The starting design is a 79-residue minibinder against a cupin domain-containing protein from Bacteroidota.

Target sequence: MRNLFYLMCLLATFISSPLLAQDKPIFTKGEKSPNVHHFGNVWLTELNPSDSIFSYGTSVAIFDPNARLDWHIHPGGQILIITDGIGYYQEKGKPKKTVKKGEVVRCLPGVEHWHGAAQKTGVTYIATSPAEKGKTIWLKKVTDEEYDGGK

Starting design: QELTLEEAEANLDRVMQSVYKKRDERRVAVGLPPLPASKKAFDYGGPGKNPEVEYATEEEIAALEAAKKRRDEARARAQ

The predicted pose of the binder on its target:
């Protein structure tokens, strides 16, 4: 009876181990963003710059909890591939969406939007952007009311 | 006057280039250099300086929205 109880406790301990392995990030923090167009901390890593062979750049962004970019436009659009954590994405005039690991965000060309991390988790994504379509156009801060989704 | 998709895309690009030019003019007016031609989307300016100078104005936003609307309508017609 006592030996069987200890075996069940050991089984419960082994069940916990896979959870720790699943929490390891694929990406480490890169360079802290010098950009002034966000709230909170954001780190950026350039994975592959655009060049004459590949007309798009690929980067990683890591956001602290609560961190988010200002309202902006990607003139050529941008694809976000969520690799860790929980994020938010909102287009002007539409409700805020929650995006999770494995999901893809399509920041359509010319659409006013913002994206960032959820309140209690950070978010990590790979961003792919066309090189020749223009730089981000910044619009305004995301208010706390907008970030909280009107509650 | 209806635009072709190519014309509407060129018009949107022209509006965007005007926004970038006016942003840099606002920076120069307050003693900042124009932003460099950078391949990095997040490598604008220095930390903590005059973010409002870099925001598009209400007129610039309206022009971008109008140009985008014309592009979207032209895209729908071209299918």
């Amino acid at each position: 009876m006592r030996n069987l109880f200890y075996l069940m406790c050991l089984l419960a301990t082994f069940i916990s181990s896979p959870l720790l392995a699943q929490d390891k990030p694929i990406f480490t923090k890169g360079e802290k963003s010098p950009n002034v167009h966000h709230f909170g901390n954001v780190w950026l890593t350039e994975l592959n710059p655009s060049d004459s062979i590949f007309s798009y750049g690929t980067s990683v962004a890591i956001f602290d909890p609560n961190a988010r970019l200002d309202w902006h436009i990607h003139p050529g659009g941008q694809i976000l591939i969520i690799t860790d954590g929980i994020g938010y994405y909102q287009e002007k005039g539409k409700p805020k969406k929650t995006v999770k690991k494995g999901e893809v965000v399509r920041c359509l060309p010319g659409v006013e939007h913002w994206h960032g991390a959820a309140q209690k988790t950070g978010v990590t994504y790979i961003a792919t952007s066309p090189a020749e379509k223009g730089k981000t156009i910044w619009l305004k801060k995301v208010t706390d009311e907008e970030y909280d989704g009107g509650k | 006057q209806e635009l072709t998709l190519e014309e509407a895309e060129a018009n949107l690009d022209r509006v965007m280039q005007s926004v970038y030019k006016k942003r840099d003019e606002r920076r120069v007016a307050v003693g900042l250099p124009p932003l460099p031609a950078s391949k990095k989307a997040f490598d604008y300016g220095g930390p903590g300086k005059n973010p409002e100078v870099e925001y598009a104005t209400e007129e610039e936003i309206a022009a971008l929205e109008a140009a985008k609307k014309r592009r979207d309508e032209a895209r729908a017609r071209a299918q």

The binder engages through two helices and the loop between them. On helix 1, M16 rests against target P75, and Y20 against target G134, K135 and I137. In the loop, F42 meets target L44 and L69, Y44 and Y55 contact target W138, and A56 hydrogen-bonds to that tryptophan, backbone to backbone. On helix 2, I61 and L64 cover target L139 and I137.

All structures and binding effects here are computed, not measured. Each variant is made from and compared with the reference, the best design so far.

## R71L

Relative to the starting design, R71L lowers predicted affinity. On helix 2, R71 hydrogen-bonds to the backbone of target P109. Leucine cannot supply that bond and finds no lasting contact, which may explain why the binder sits differently.

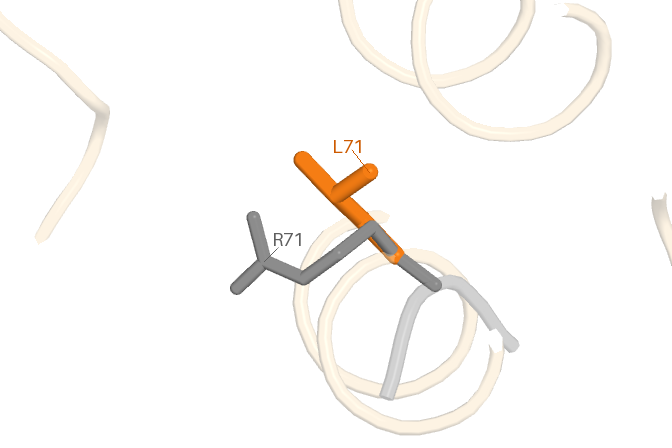
R71L with the old binder overlaid on the new pose, old side chain gray and new orange; target residues, blue in close-ups, are too distant to appear. Dashes in these pictures mark polar contacts in a single prediction; the discussion ignores those that don't recur across predictions.

## R23Q

As a result of R23Q, predicted affinity increases. R23 on helix 1 has no stable partner, whereas glutamine hydrogen-bonds to the backbone of target T136 and W138, suggesting that its amide suits this strand. The binder shifts, and its D24 gains a salt bridge to target K135. This variant becomes the reference.

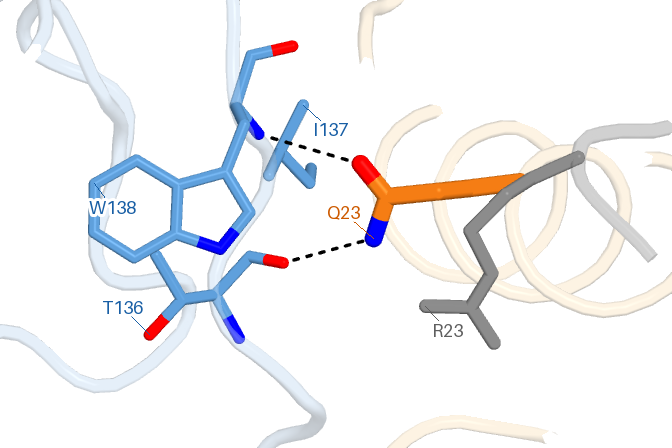
R23Q beside target T136, I137 and W138.

## K39R, G45D, L64Y

With K39R, G45D and L64Y, the binder is expected to bind far less avidly. In the reference, loop residue K39 contacts target S59, G45 grazes target P34 and V36, and L64 lies against target I73 and I137. The variant cannot be placed reliably. Crowding is plausible, since each replacement is larger, but no single mutation can be blamed.

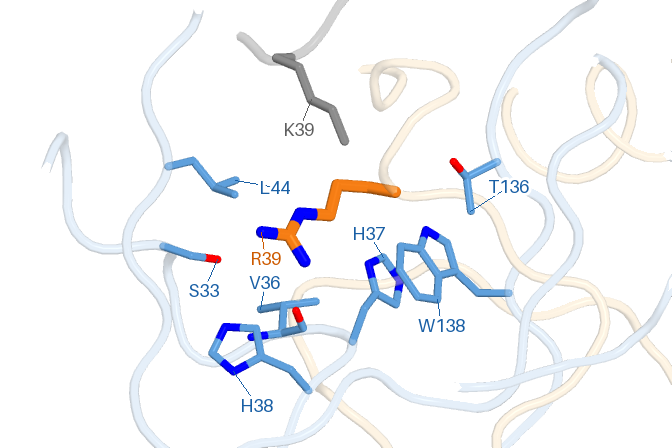
K39R overlaid on the reference pose, near target H37, L44 and W138.

## M16I, E54L, R71F

The M16I, E54L, R71F variant, as modelled, is a much weaker binder and has no dependable pose. Beforehand, M16 contacts target P75 and I137, loop residue E54 hydrogen-bonds to target H37, and R71 only brushes target P109. Altered packing or lost polar bonding could contribute.

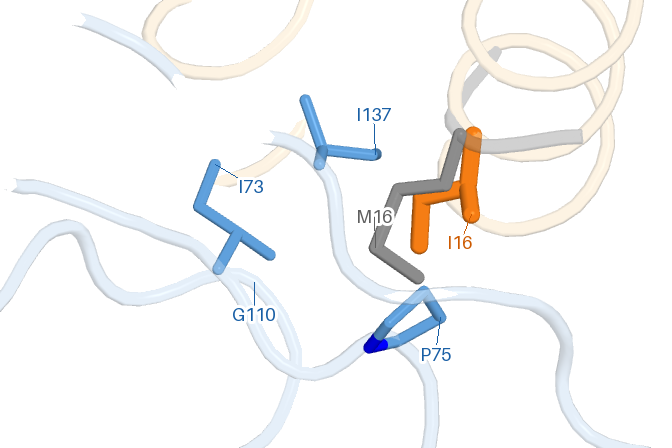
M16I overlaid on the reference pose, near target I73, P75, G110 and I137.

## D43Q

Against the reference, D43Q sharply lowers computed affinity. Loop residue D43 has no persistent target contact, and the variant's placement is uncertain, so the contacts do not explain the loss.

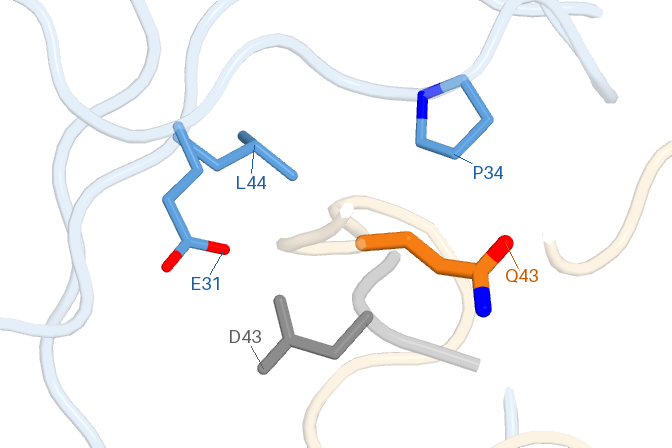
D43Q overlaid on the reference pose, near target E31, P34 and L44.

## D24E, E54R, I61A

Following D24E, E54R and I61A, predicted affinity falls steeply. Position 24 on helix 1 loses its salt bridge to target K135, position 54 loses its hydrogen bonds to target H37, and alanine scarcely reaches target L139, which I61 covered. Weakening both helices and the loop together probably outweighs new bonds to target K133.

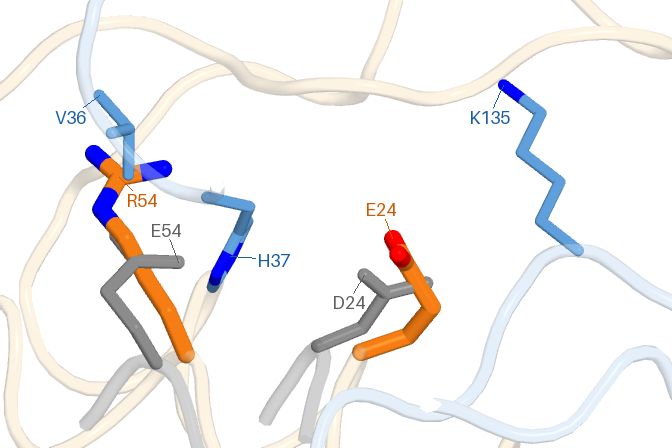
E54R and D24E with target V36, H37 and K135.

## K68T

With K68T, the modelled binder may well bind much less avidly. On helix 2, lysine's long chain lies against target V111, while threonine only skims target G110. The pose shifts and binder Q23 loses its bonds to the target backbone, so the cost may be partly indirect.

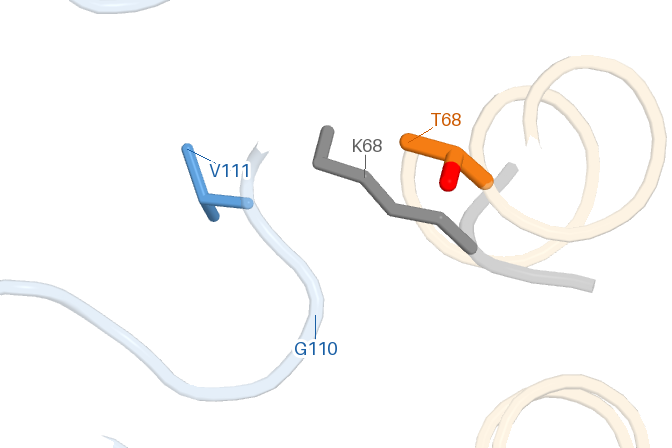
K68T beside target G110 and V111.

## P36L

The P36L variant, modelled with the target, seems no different as a binder. The loop proline grazes target K135, and leucine holds no contact. As the binder shifts, a salt bridge from D13 to target K133 may offset the one lost between D24 and target K135. P36L is not kept.

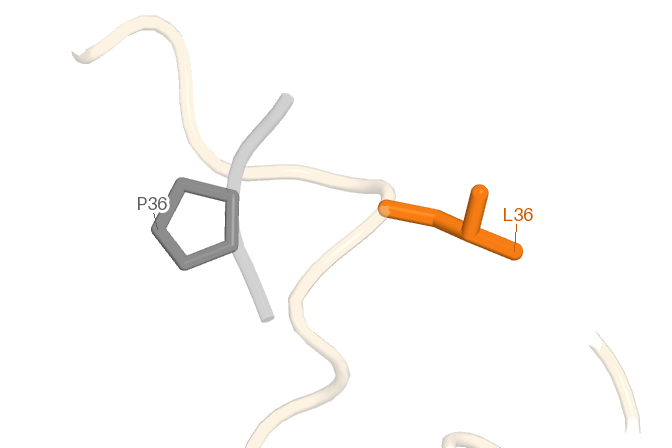
P36L with the old binder overlaid on the new pose and no target residue close enough to draw.

## Q23W, P34Q, L64M

With the reference as baseline, Q23W, P34Q and L64M greatly reduce predicted affinity, leaving no reliable pose. Tryptophan removes the amide that bonds to target T136 and W138, a possible cause. However, L64 also packed against target I73 and I137, and binder P34 lightly touched target K135 from the loop; the effects cannot be separated.

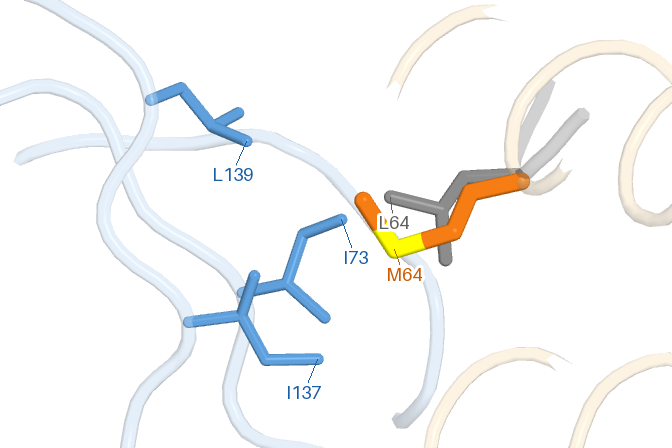
L64M with target I73, I137 and L139.

## F42N

After F42N, computed affinity holds. In the reference, this loop phenylalanine only brushes target P34, and asparagine packs against the same residue. The ring apparently contributes little in this pose, and the reference stands.

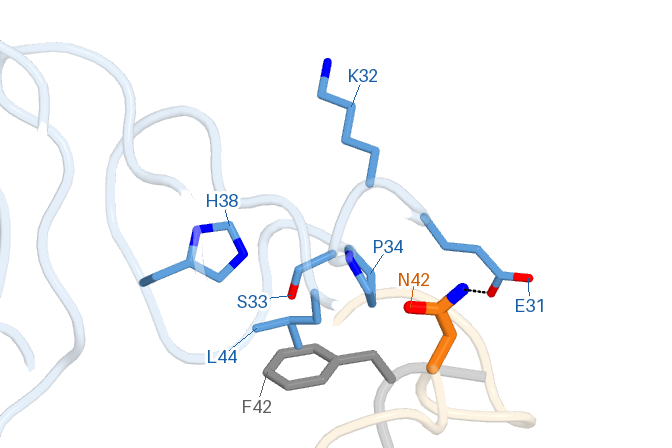
F42N near target S33, P34, H38 and L44.

## F42W

With F42W, the binder is predicted to bind far less avidly. The light contact with target P34 gives way to an uncertain pose. Since the smaller asparagine is tolerated, the indole may be too bulky here.

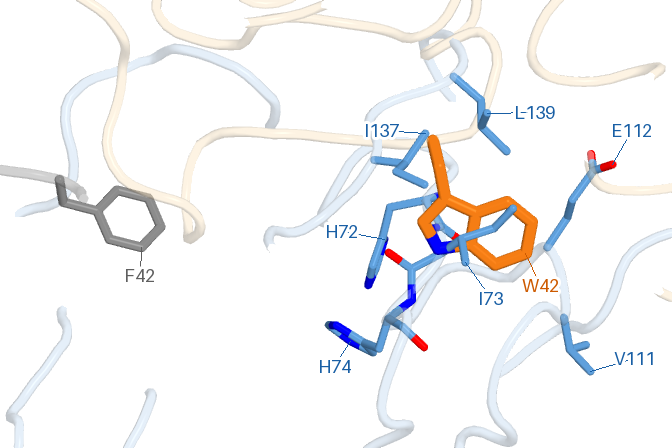
F42W overlaid on the reference pose, with target I73, V111, I137 and L139.

## Y20L

The modelled Y20L variant is seemingly a stronger binder and becomes the reference. Leucine keeps tyrosine's contacts with target K135 and I137 but drops target G134. A compact aliphatic side chain may fit better here, although the contacts do not clearly explain the gain: binder Q23 also loses its hydrogen bonds to the target.

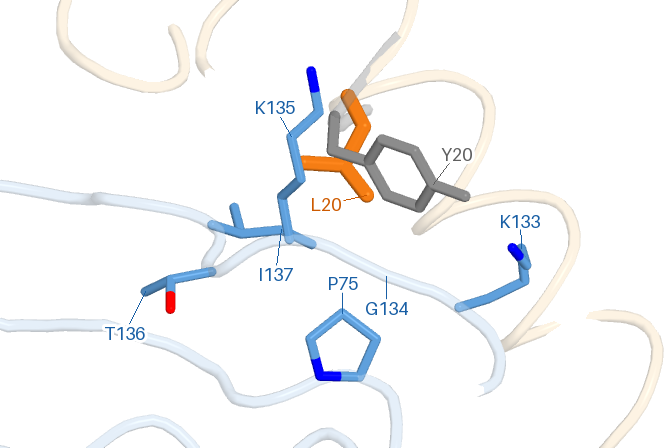
Y20L beside target G134, K135 and I137.

## E54D

E54D keeps predicted affinity at the reference level and is not retained. Glutamate contacts target V36 and bonds through its backbone to target H37. Aspartate both packs against and hydrogen-bonds to that histidine, so either acid appears adequate.

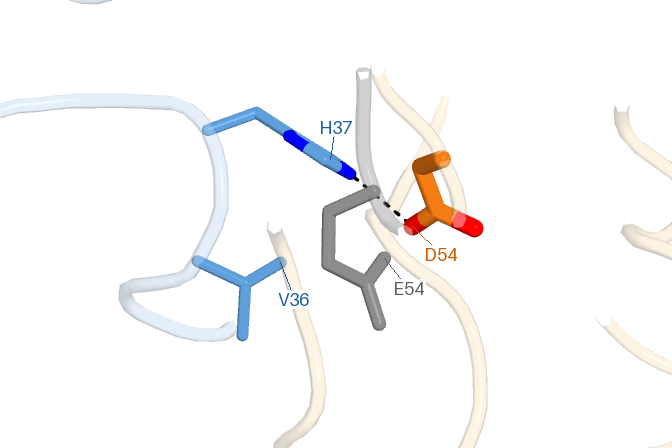
E54D beside target V36 and H37.

## P36S, E65R, K68A

As a result of P36S, E65R and K68A, computed affinity rises, and all three are carried forward. On helix 2, E65 pairs with target K92 but lies near the like-charged target E112; arginine reverses both relationships. S36 has no lasting contact, and A68 gives up target V111, while binder L12 and M16 gain packing on target G110.

The exchanged salt bridge or the added helix 1 packing may help, but no mutation is isolated. Despite the K68T result, lysine is evidently dispensable in this setting.

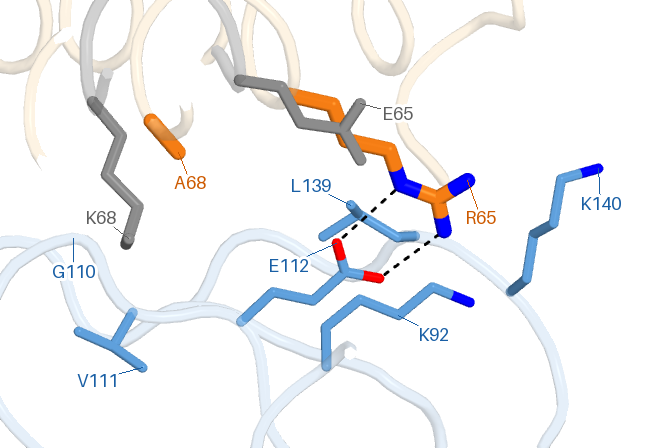
E65R and K68A with target K92, G110, V111 and E112.

## D13T

With D13T, the binder is expected to bind much as before. Threonine forfeits the salt bridge from helix 1 to target K133, suggesting that this charge pair adds little. The reference keeps D13.

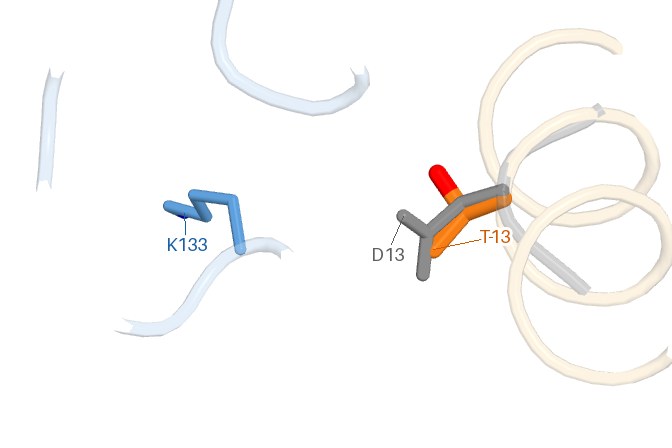
D13T near target K133.

## A41Q

The A41Q variant appears about equal to the reference in modelled binding and is not adopted. This loop position keeps its backbone hydrogen bond to target E46, trading packing there for contact with target G57 and a hydrogen bond to target S50. The changes plausibly cancel.

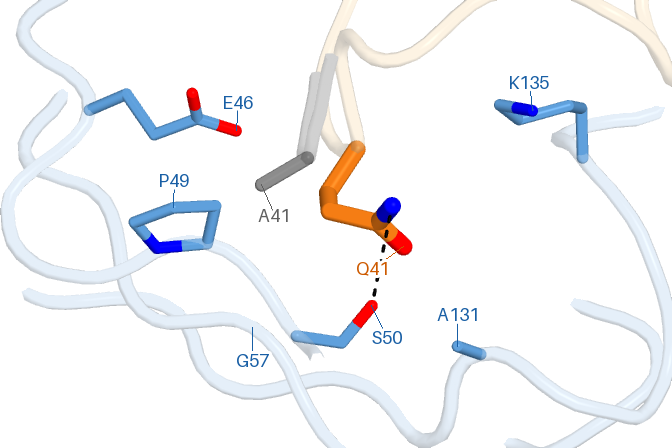
A41Q with target E46, S50 and G57.

## E58Y

Compared with the reference, E58Y markedly lowers predicted affinity. E58 on helix 2 forms a salt bridge with target K140, while the uncharged tyrosine finds no steady partner. Binder F42 also loses target L44 and T45, so the charge pair may help position the wider interface.

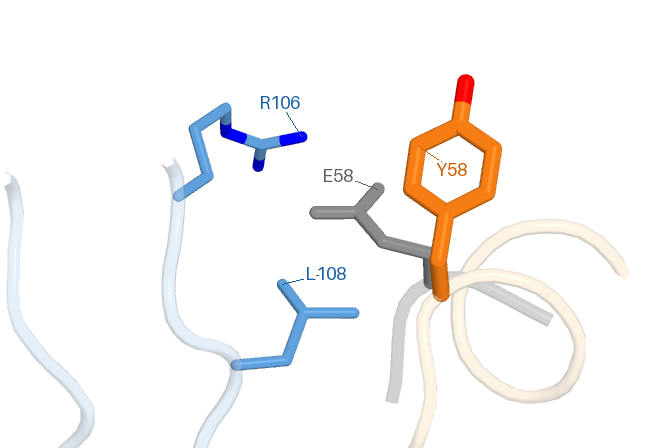
E58Y with the old binder overlaid on the new pose, near target R106 and L108.

## What the predictions favor

The best design carries Y20L, R23Q, P36S, E65R and K68A. Its interface is modelled with confidence, and it is predicted to bind far better than the start.

Final design: QELTLEEAEANLDRVMQSVLKKQDERRVAVGLPPLSASKKAFDYGGPGKNPEVEYATEEEIAALRAAAKRRDEARARAQ

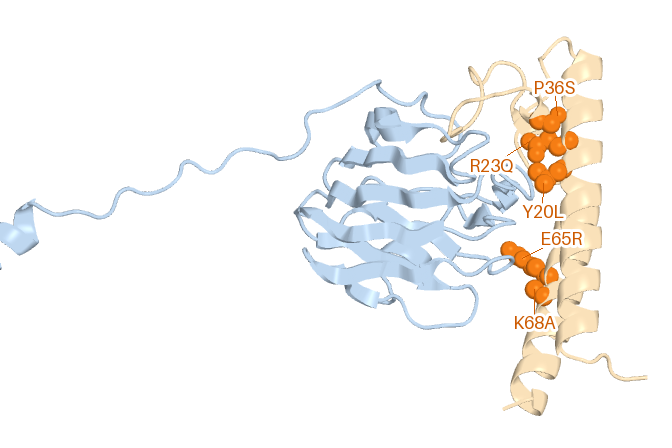
The final complex, with the target pale blue, the binder pale orange and side chains that differ from the start as orange spheres.

The predictions favor aliphatic side chains around target I137 and L139, supplied by binder M16, V19, L20, I61 and L64. In the loop, aromatic Y44 and Y55 pack against target W138, Y55 hydrogen-bonds to target D70, and A56 pairs with the target backbone. Favored polar choices on the binder are an acid at 58 facing target K140, either acid at 54 beside target H37, and glutamine over arginine at 23, although its hydrogen bonds do not persist. Arginine at 65, facing target E112, is supported only together with binder S36 and A68.

Binder positions 13, 36 and 41 tolerate the substitutions tried. The predictions disfavor F42W, D43Q, E58Y, K68T and R71L, each in the background tested, as well as combinations that replace the hydrophobic residues at 16, 61 or 64 while altering other contacts.